Scientist: The surface our nanobody covers is a mostly helical face of an aldolase from Alphaproteobacteria, with phenylalanines set among arginines and lysines.

The target sequence is: MNEVFEDRKKGFEKKYELDKDLEFRVLARRDKLFGAWLAEIQGLSGEEAQEYVRHIAQSNFKEPGDQDMFDQALSDFSSKGISMSISELQEKLSLFFHEAKKQIDEE

The starting nanobody is: QVQLQESGGGLVQAGGSLRLSCAASGSDFMIIAAGWYRQAPGKLRELVAAIPGGDRTNYADSVKGRFTISRDNAKNTVYLQMNSLKAEDTAVYYCNAFIGVEDDLDDYWGQGTQVTVSS

Structure prediction before any mutation:
Amino acid sequence: MNEVFEDRKKGFEKKYELDKDLEFRVLARRDKLFGAWLAEIQGLSGEEAQEYVRHIAQSNFKEPGDQDMFDQALSDFSSKGISMSISELQEKLSLFFHEAKKQIDEE
Amino acid sequence: QVQLQESGGGLVQAGGSLRLSCAASGSDFMIIAAGWYRQAPGKLRELVAAIPGGDRTNYADSVKGRFTISRDNAKNTVYLQMNSLKAEDTAVYYCNAFIGVEDDLDDYWGQGTQVTVSS
Repeated sequence: MNEVFEDRKKGFEKKYELDKDLEFRVLARRDKLFGAWLAEIQGLSGEEAQEYVRHIAQSNFKEPGDQDMFDQALSDFSSKGISMSISELQEKLSLFFHEAKKQIDEE
Repeated sequence: QVQLQESGGGLVQAGGSLRLSCAASGSDFMIIAAGWYRQAPGKLRELVAAIPGGDRTNYADSVKGRFTISRDNAKNTVYLQMNSLKAEDTAVYYCNAFIGVEDDLDDYWGQGTQVTVSS
């Protein structure tokens, strides 16, 4: 396995072990927000958007890491002619993580 | 509308066992992730056990080896089996579940169930 990828994965998991008391709720909210953004970019609305969000969130919770979610998003974007990079997806996911944590802390 | 209802709490002597249930009611929904929290008087609410997705489970160090979280998807119910109970386990236990419904995707809290462990 790539050493850089493995180091990032281990660091990410270690951080979440230290923040256990809110961890799964924050990640769930993050994926909901991210999925909604992905749906918006694709022009989905109403029921289609909500089903897309549920699918994204459900698939991401089955396995650790976010690779399946990114692969799904890039495949969907490519089928619609939308240009997007892994770097941009990672950046947006980080922004939604911070927003999710803010929302959960205010609850 | 999705509602979560905890049950199974009560008074138990130290060393005893309790099984908490968190039943989700409503139609056309799926539990994606769930967890049990507890809050003792004068303390912050803390995560005790979680199923963050799939068959994975996480536990607070203070309960590891004594508590077991599980779920029954056919009944839309999450369980917390609590063994070897100690006075420090006395708290109100809350379940939280991340649930997908046709027009909604959010987490929900139950109302809580009191667990009291006497010596």

Colleague: Any change in binding I describe is a computed prediction rather than an observation, and so is every structure. Numbering runs sequentially along each chain, without an antibody scheme. Each trial edits the current lead, meaning the best design so far.

Scientist: First come Pro52 to Ile in CDR2 and Asp107 to Arg in CDR3. Do they cost us any binding?

Colleague: Yes, predicted binding falls. Pro52 grazes the target's Phe24 and Phe61, while Asp107 forms salt bridges with its Arg25 and Arg29, despite lying near its Glu107. The variant cannot be placed reliably. An arginine facing arginines plausibly repels them, though neither edit is tested alone.

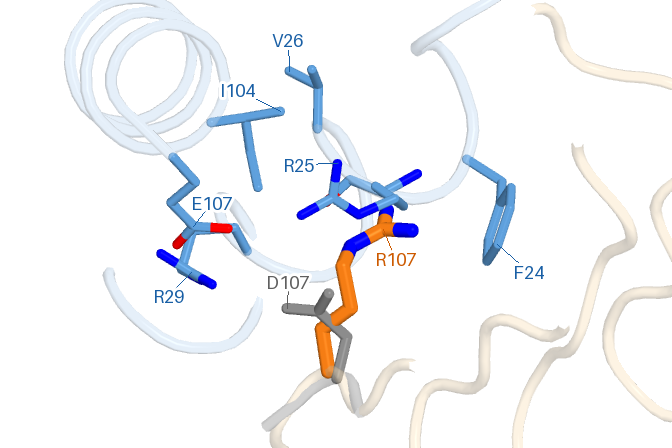
Asp107 to Arg, overlaid on the earlier pose, with the old side chain gray, the new one orange and target residues, including Arg25, Arg29 and Glu107, blue. Here and below, any dashes link polar atoms that lie close in one sampled model; the text goes by what most predictions agree on, which may be fewer bonds.

Scientist: Is complex formation favoured or disfavoured by Val101 to Thr in CDR3?

Colleague: Favoured, in the prediction, and this becomes the current lead. Valine only brushes the target's Arg54, whereas threonine makes a backbone hydrogen bond with it. A polar residue of similar size may suit that charged neighbour better.

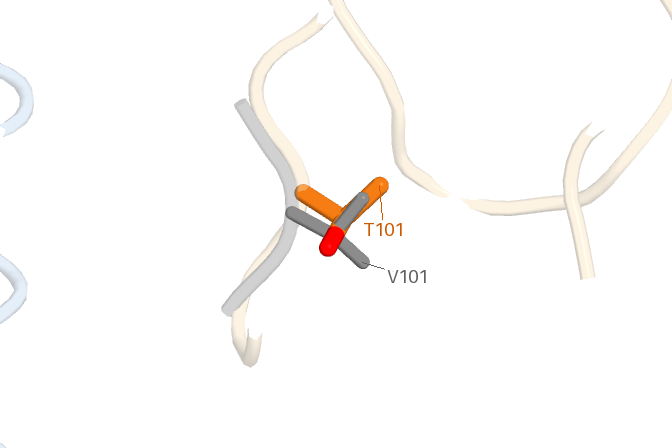
Val101 to Thr, with no target residue near enough to be drawn.

Scientist: Would Ala34 to Ser in CDR1 and Leu105 to Glu in CDR3 likely compromise the binder's hold?

Colleague: Yes, the predicted hold is far weaker. Ala34 lightly touches the target's Phe24. Leu105 rests against its Lys32 and Val53, with a backbone hydrogen bond to Lys32. No dependable pose emerges, but both edits put polar groups where nonpolar contact may be needed.

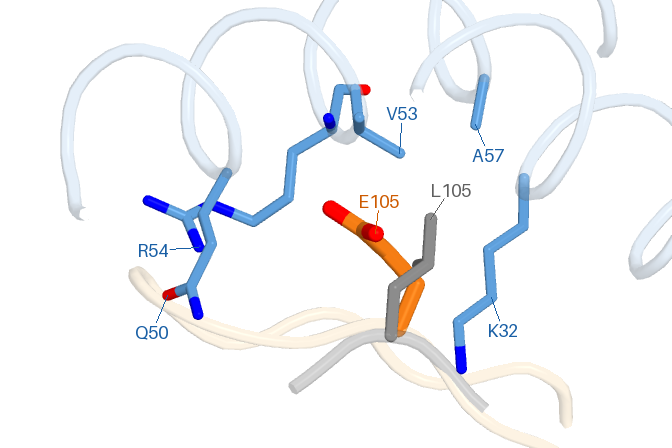
Leu105 to Glu, overlaid on the earlier pose, near target Lys32, Val53 and Arg54.

Scientist: How would you classify Asp106 to Glu in CDR3: enhancing, neutral or detrimental?

Colleague: Detrimental to computed affinity. Aspartate forms a salt bridge with the target's Arg29, and glutamate pairs with its Lys32 instead. The charge is unchanged, so the extra length seems to steer it to a less useful partner.

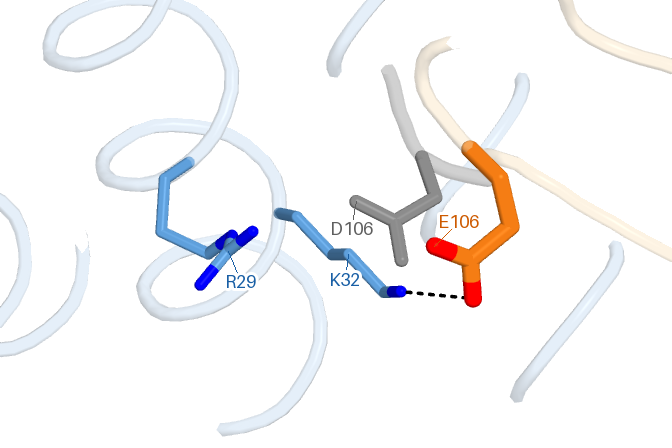
Asp106 to Glu, with target Arg29 and Lys32.

Scientist: Does Asp106 to Tyr cost us anything?

Colleague: Yes, a great deal of predicted binding. Tyrosine is bulky and uncharged, so it cannot replace the salt bridge to the target's Arg29. That is a likely cause, although the new arrangement is uncertain.

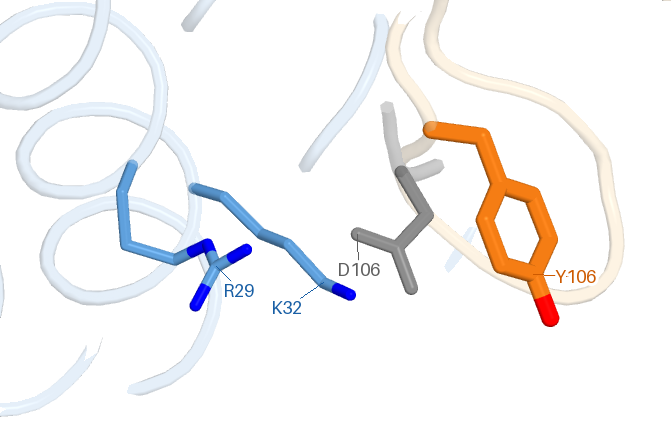
Asp106 to Tyr, with target Arg29 and Lys32.

Scientist: Is the complex favoured or disfavoured by Ile32 to Leu, Pro52 to Ser and Glu102 to Arg, one in each CDR?

Colleague: Disfavoured, as modelled. Ile32 lies against the target's Gln58 and Phe61, Pro52 skims its phenylalanines, and Glu102 has a backbone hydrogen bond to its Arg54. Without a trustworthy pose for the variant, the contacts don't identify the cause.

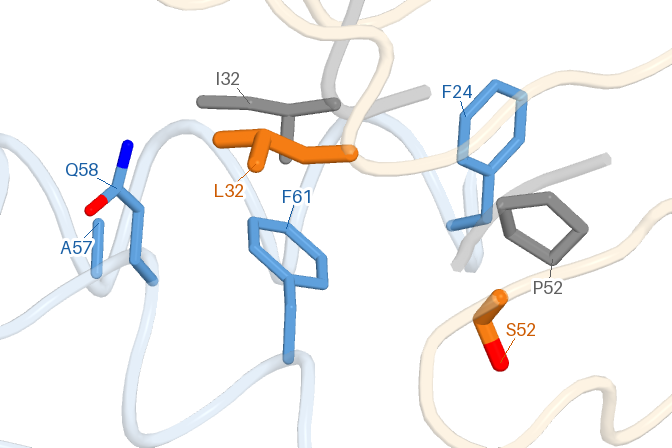
Ile32 to Leu and Pro52 to Ser, with target Phe24, Gln58 and Phe61.

Scientist: Would Asn96 to Gln, Phe98 to Val and Thr101 to Glu, all in CDR3, compromise the hold?

Colleague: Yes, the expected loss is large. Asn96 sits against the target's Phe24 and Arg25, Phe98 against its Ala28 and Phe61, and Thr101 bonds to its Arg54. Resizing them together may spoil the fit, but the new contacts are unresolved.

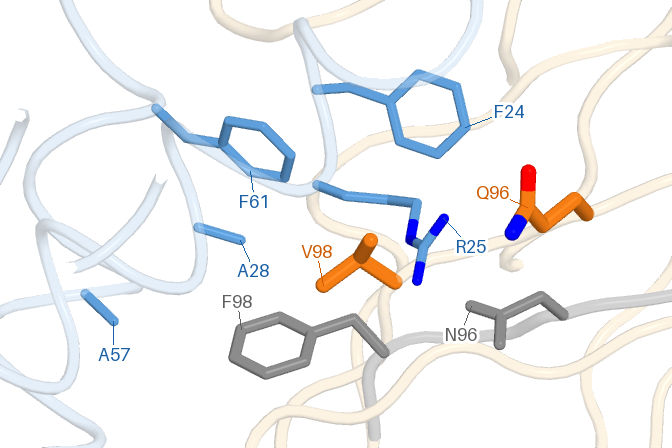
Phe98 to Val and Asn96 to Gln, with target Phe24, Arg25, Ala28 and Phe61.

Scientist: Classify Ala33 to Pro and Gly35 to Ser in CDR1, with Tyr59 to Lys in CDR2.

Colleague: Strongly detrimental to predicted affinity, with no clear pose. Ala33 nestles against the target's Phe24 and Phe61, Gly35 just reaches that Phe24, and Tyr59 has no lasting contact. Proline could distort the backbone, or serine could crowd the ring.

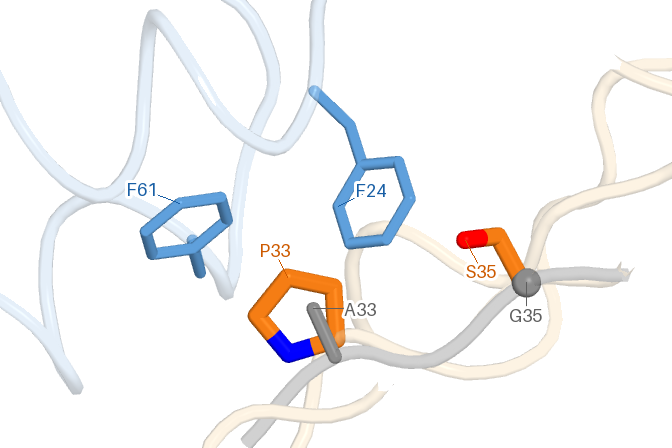
Ala33 to Pro and Gly35 to Ser, overlaid on the earlier pose, with target Phe24 and Phe61.

Scientist: Do Gly54 to Ala in CDR2, with Asp103 to Glu and Leu105 to Tyr in CDR3, cost us binding?

Colleague: Yes, computed binding drops. Ala54 turns a glancing contact with the target's Phe61 into packing and a hydrogen bond between backbones. Asp103 lies near the target's like-charged Glu47, while Glu103 brushes its Gln50 and Arg54. Tyr105 keeps leucine's contacts and adds target Ala57. But the pose shifts: although Phe98 gains target Arg25, it and Ala33 lose Phe61, and Asp106 loses target Arg29. Those losses seem to outweigh the local gains.

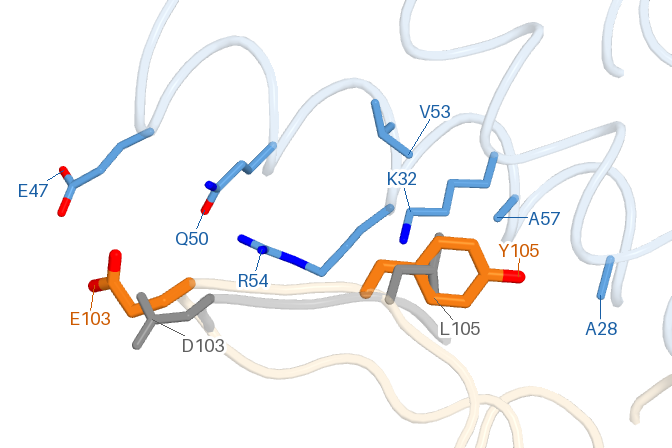
Leu105 to Tyr and Asp103 to Glu, with target Lys32, Glu47, Val53 and Ala57.

Scientist: Is complex formation favoured or disfavoured by Gly35 to Gln alone?

Colleague: Heavily disfavoured in the prediction. Glycine, which has no side chain, sits at the edge of the target's Phe24. The variant finds no convincing placement, and I infer there is little room for glutamine.

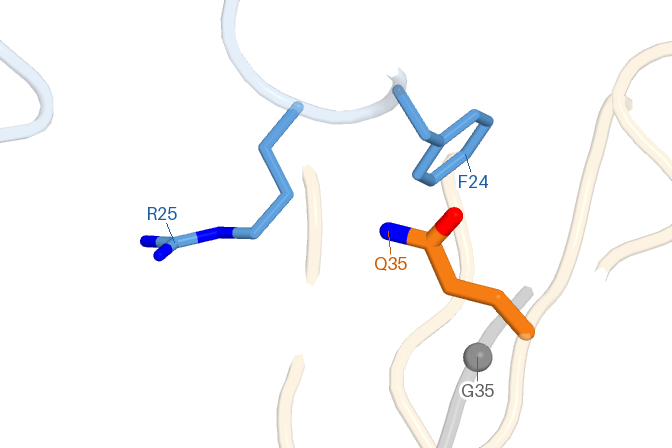
Gly35 to Gln, with target Phe24 and Arg25.

Scientist: Would Gly35 to Lys, Asn96 to Ile and Asp106 to Glu compromise the hold?

Colleague: Yes, severely, as modelled. The first two alter residues beside the target's Phe24, and the third, already unfavourable alone, alters the partner of its Arg29. Crowding at binder position 35 would fit again, but the pose is uncertain and the effects are entangled.

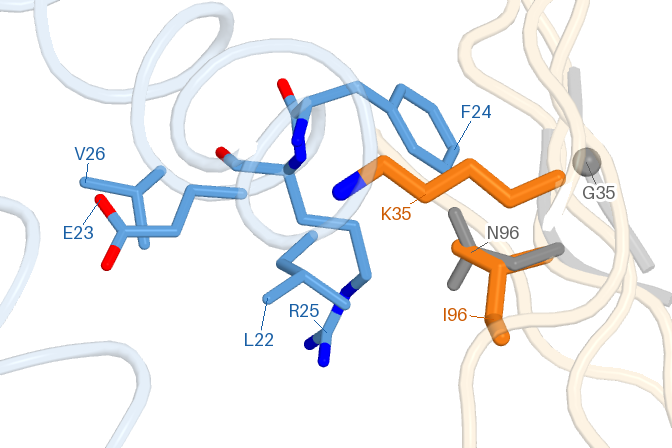
Asn96 to Ile and Gly35 to Lys, overlaid on the earlier pose, with target Glu23, Phe24 and Arg25.

Scientist: Is Glu102 to Arg by itself enhancing, neutral or detrimental?

Colleague: About neutral for predicted affinity, so the current lead stays. The backbone hydrogen bond to the target's Arg54 survives, which may explain why reversing the charge matters so little. The earlier loss involving this edit therefore more likely involves Ile32 to Leu or Pro52 to Ser.

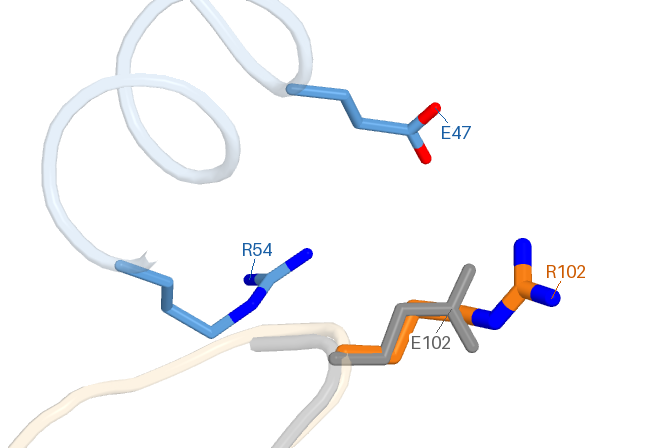
Glu102 to Arg, with target Glu47 and Arg54.

Scientist: Is there a cost to Arg56 to Leu in CDR2, with Asp103 to Pro and Asp104 to Thr in CDR3?

Colleague: Yes, a large one in predicted binding. Arg56 hydrogen-bonds to the backbone of the target's Phe61 and Lys62 and lies along its Glu63 and Pro64. Asp103 is near target Glu47, and Asp104 grazes target Lys32. Leucine's side chain cannot make those bonds and proline may bend CDR3, but no reliable structure settles it.

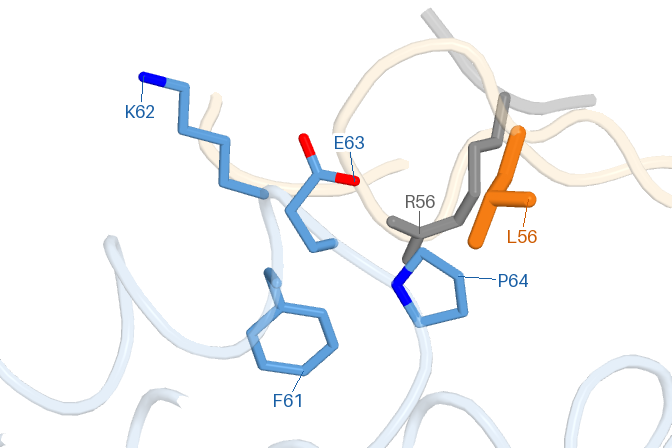
Arg56 to Leu, overlaid on the earlier pose, with target Phe61, Lys62, Glu63 and Pro64.

Scientist: Do Gly35 to Arg and Arg56 to Pro favour or disfavour the complex?

Colleague: They are predicted to disfavour it greatly, leaving its geometry unclear. One adds bulk beside the target's Phe24, and the other removes the side chain bonding to the backbone of its Phe61 and Lys62. Either could be responsible.

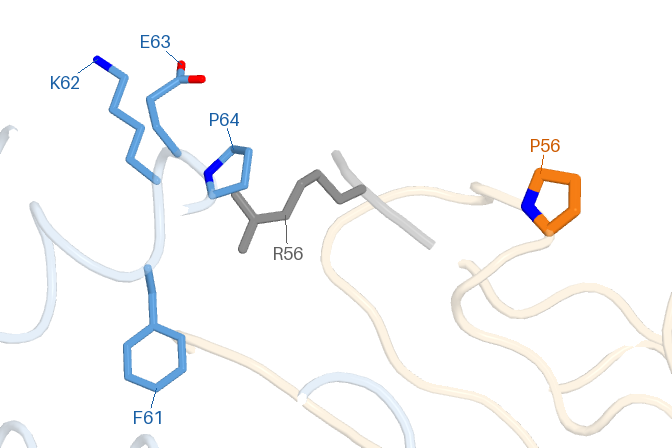
Arg56 to Pro, overlaid on the earlier pose, with target Phe61, Lys62, Glu63 and Pro64.

Scientist: Would Met30 to Ile in CDR1, with Phe98 to Val and Glu102 to Lys, compromise the hold?

Colleague: Unlikely; the predicted hold tightens, and all three join the current lead. Ile30 settles against the target's Gln58, which methionine only skims. Val98 keeps target Ala28 and trades Phe61 for Phe24. Lys102 loses the backbone bond, merely brushing target Gln50 and Arg54. Elsewhere, Asp103 gains a backbone hydrogen bond to that Gln50, while binder Tyr37 and Leu105 lose target Arg25 and Val53 respectively. No single edit earns the credit, but Val98, earlier part of a large loss, is evidently acceptable in this company.

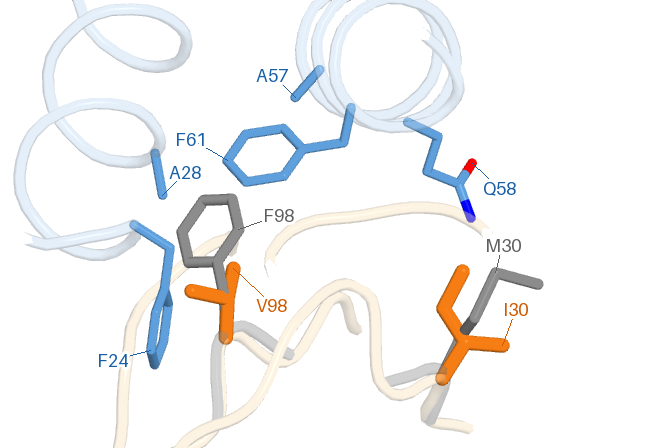
Phe98 to Val and Met30 to Ile, with target Phe24, Ala28, Gln58 and Phe61.

Scientist: Classify Pro52 to Leu with Gly53 to Leu, both in CDR2.

Colleague: Enhancing for predicted affinity, and both are carried forward. Proline and glycine hardly reach the target's Phe61. Both leucines press against it, and Leu53 also meets target Gln58 and Lys62. Binder Tyr37 regains target Arg25, while Asp103 loses its new bond. Burying more of the aromatic ring plausibly drives the gain.

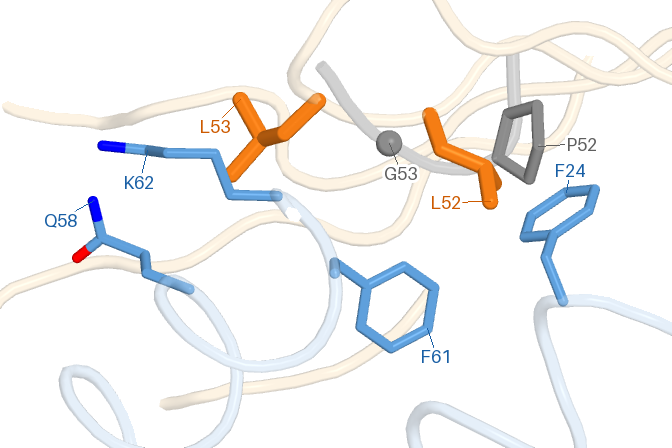
Gly53 to Leu and Pro52 to Leu, with target Phe24, Gln58, Phe61 and Lys62.

Scientist: Does Leu52 to Thr, with Gly100 to Ala in CDR3, cost us anything?

Colleague: No real cost; computed binding holds, and the current lead is unchanged. Thr52 keeps contact with the target's Phe61 and adds a hydrogen bond to its backbone. Ala100 leans on target Arg54, which glycine scarcely touches. These additions may simply offset the loss of leucine's nonpolar bulk.

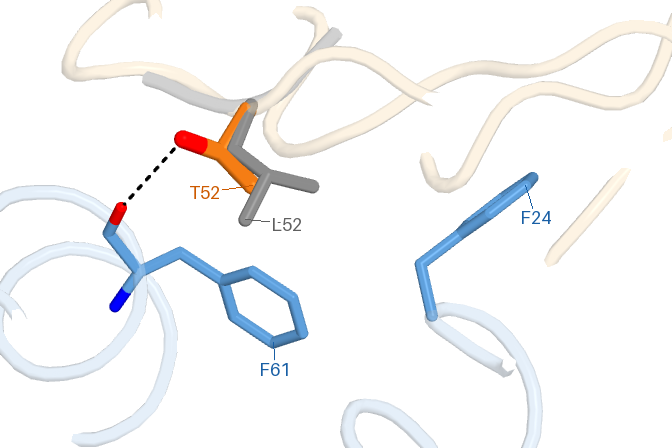
Leu52 to Thr, with target Phe24 and Phe61.

Scientist: Is complex formation favoured or disfavoured by Leu52 to Phe?

Colleague: Disfavoured, as modelled. Phenylalanine retains the target's Phe61 and also reaches its Phe24, so the contacts don't explain the loss. A rigid ring may fit less comfortably here than leucine or threonine.

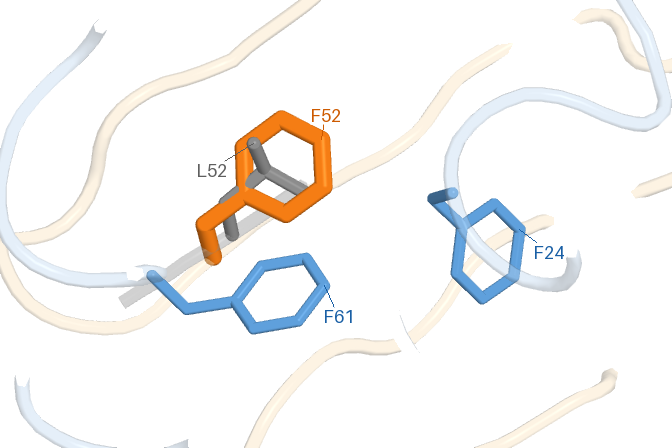
Leu52 to Phe, with target Phe24 and Phe61.

Scientist: Would Leu105 to Lys and Asp107 to Ser compromise the hold?

Colleague: Yes, the predicted hold weakens sharply. Leu105 lies along the target's Lys32 with a backbone hydrogen bond, and Asp107 pairs with its Arg25 and Arg29. The variant's placement is uncertain, but adding a positive charge and removing a negative one probably suits this basic patch poorly.

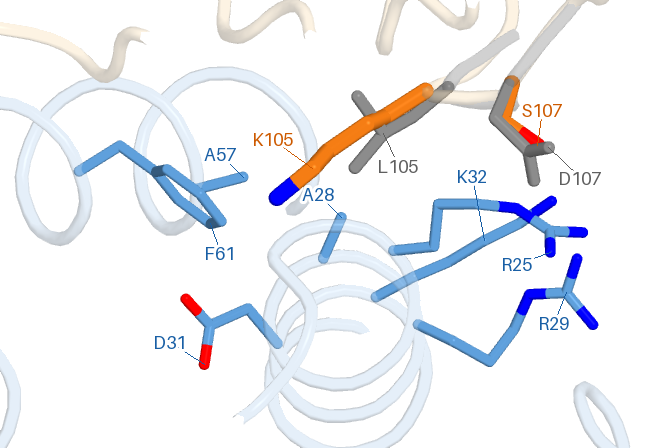
Leu105 to Lys and Asp107 to Ser, overlaid on the earlier pose, with target Arg25, Arg29 and Lys32.

Scientist: Which design comes out best overall?

Colleague: The one carrying Met30 to Ile, Pro52 to Leu, Gly53 to Leu, Phe98 to Val, Val101 to Thr and Glu102 to Lys. It is predicted to bind far better than the start, with a confidently modelled interface.

Its sequence is: QVQLQESGGGLVQAGGSLRLSCAASGSDFIIIAAGWYRQAPGKLRELVAAILLGDRTNYADSVKGRFTISRDNAKNTVYLQMNSLKAEDTAVYYCNAVIGTKDDLDDYWGQGTQVTVSS

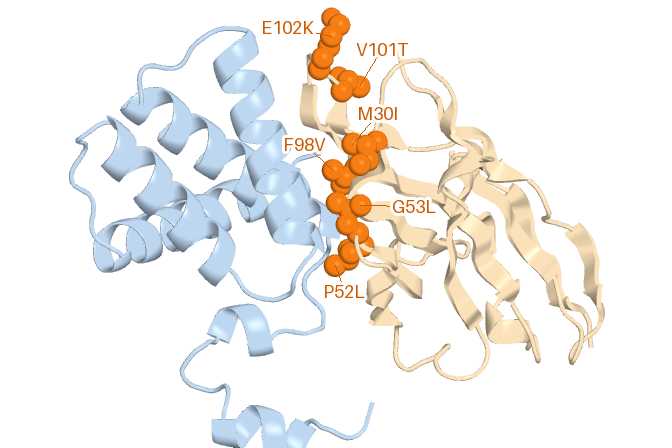
The whole final complex, with the target pale blue, the binder pale orange and side chains that differ from the start as orange spheres.

Scientist: So what does this target want from a binder?

Colleague: The predictions favour snug, largely aliphatic cover for its Phe24 and Phe61. The binder's Ile32, Ala33, Leu52 and Leu53 surround Phe61, while its Ala33, Tyr37, Leu47, Ala50, Asn96 and Val98 meet Phe24.

They also favour aspartates facing the basic patch: binder Asp106 and Asp107 at target Arg29, Asp107 also at Arg25, and Asp104 at Lys32. Binder Leu105 lies along that lysine, Thr101 makes a backbone hydrogen bond with target Arg54, and Arg56 bonds to the backbone of target Phe61. Binder position 102 accepts either charge.

On the binder, the predictions argue against enlarging Gly35, lengthening or neutralising Asp106, and putting phenylalanine at 52. Replacing Arg56, Leu105 or Asp107 also looks risky, though that evidence comes only from combined edits. Extra contacts alone do not assure better predicted binding, especially when existing ones are displaced.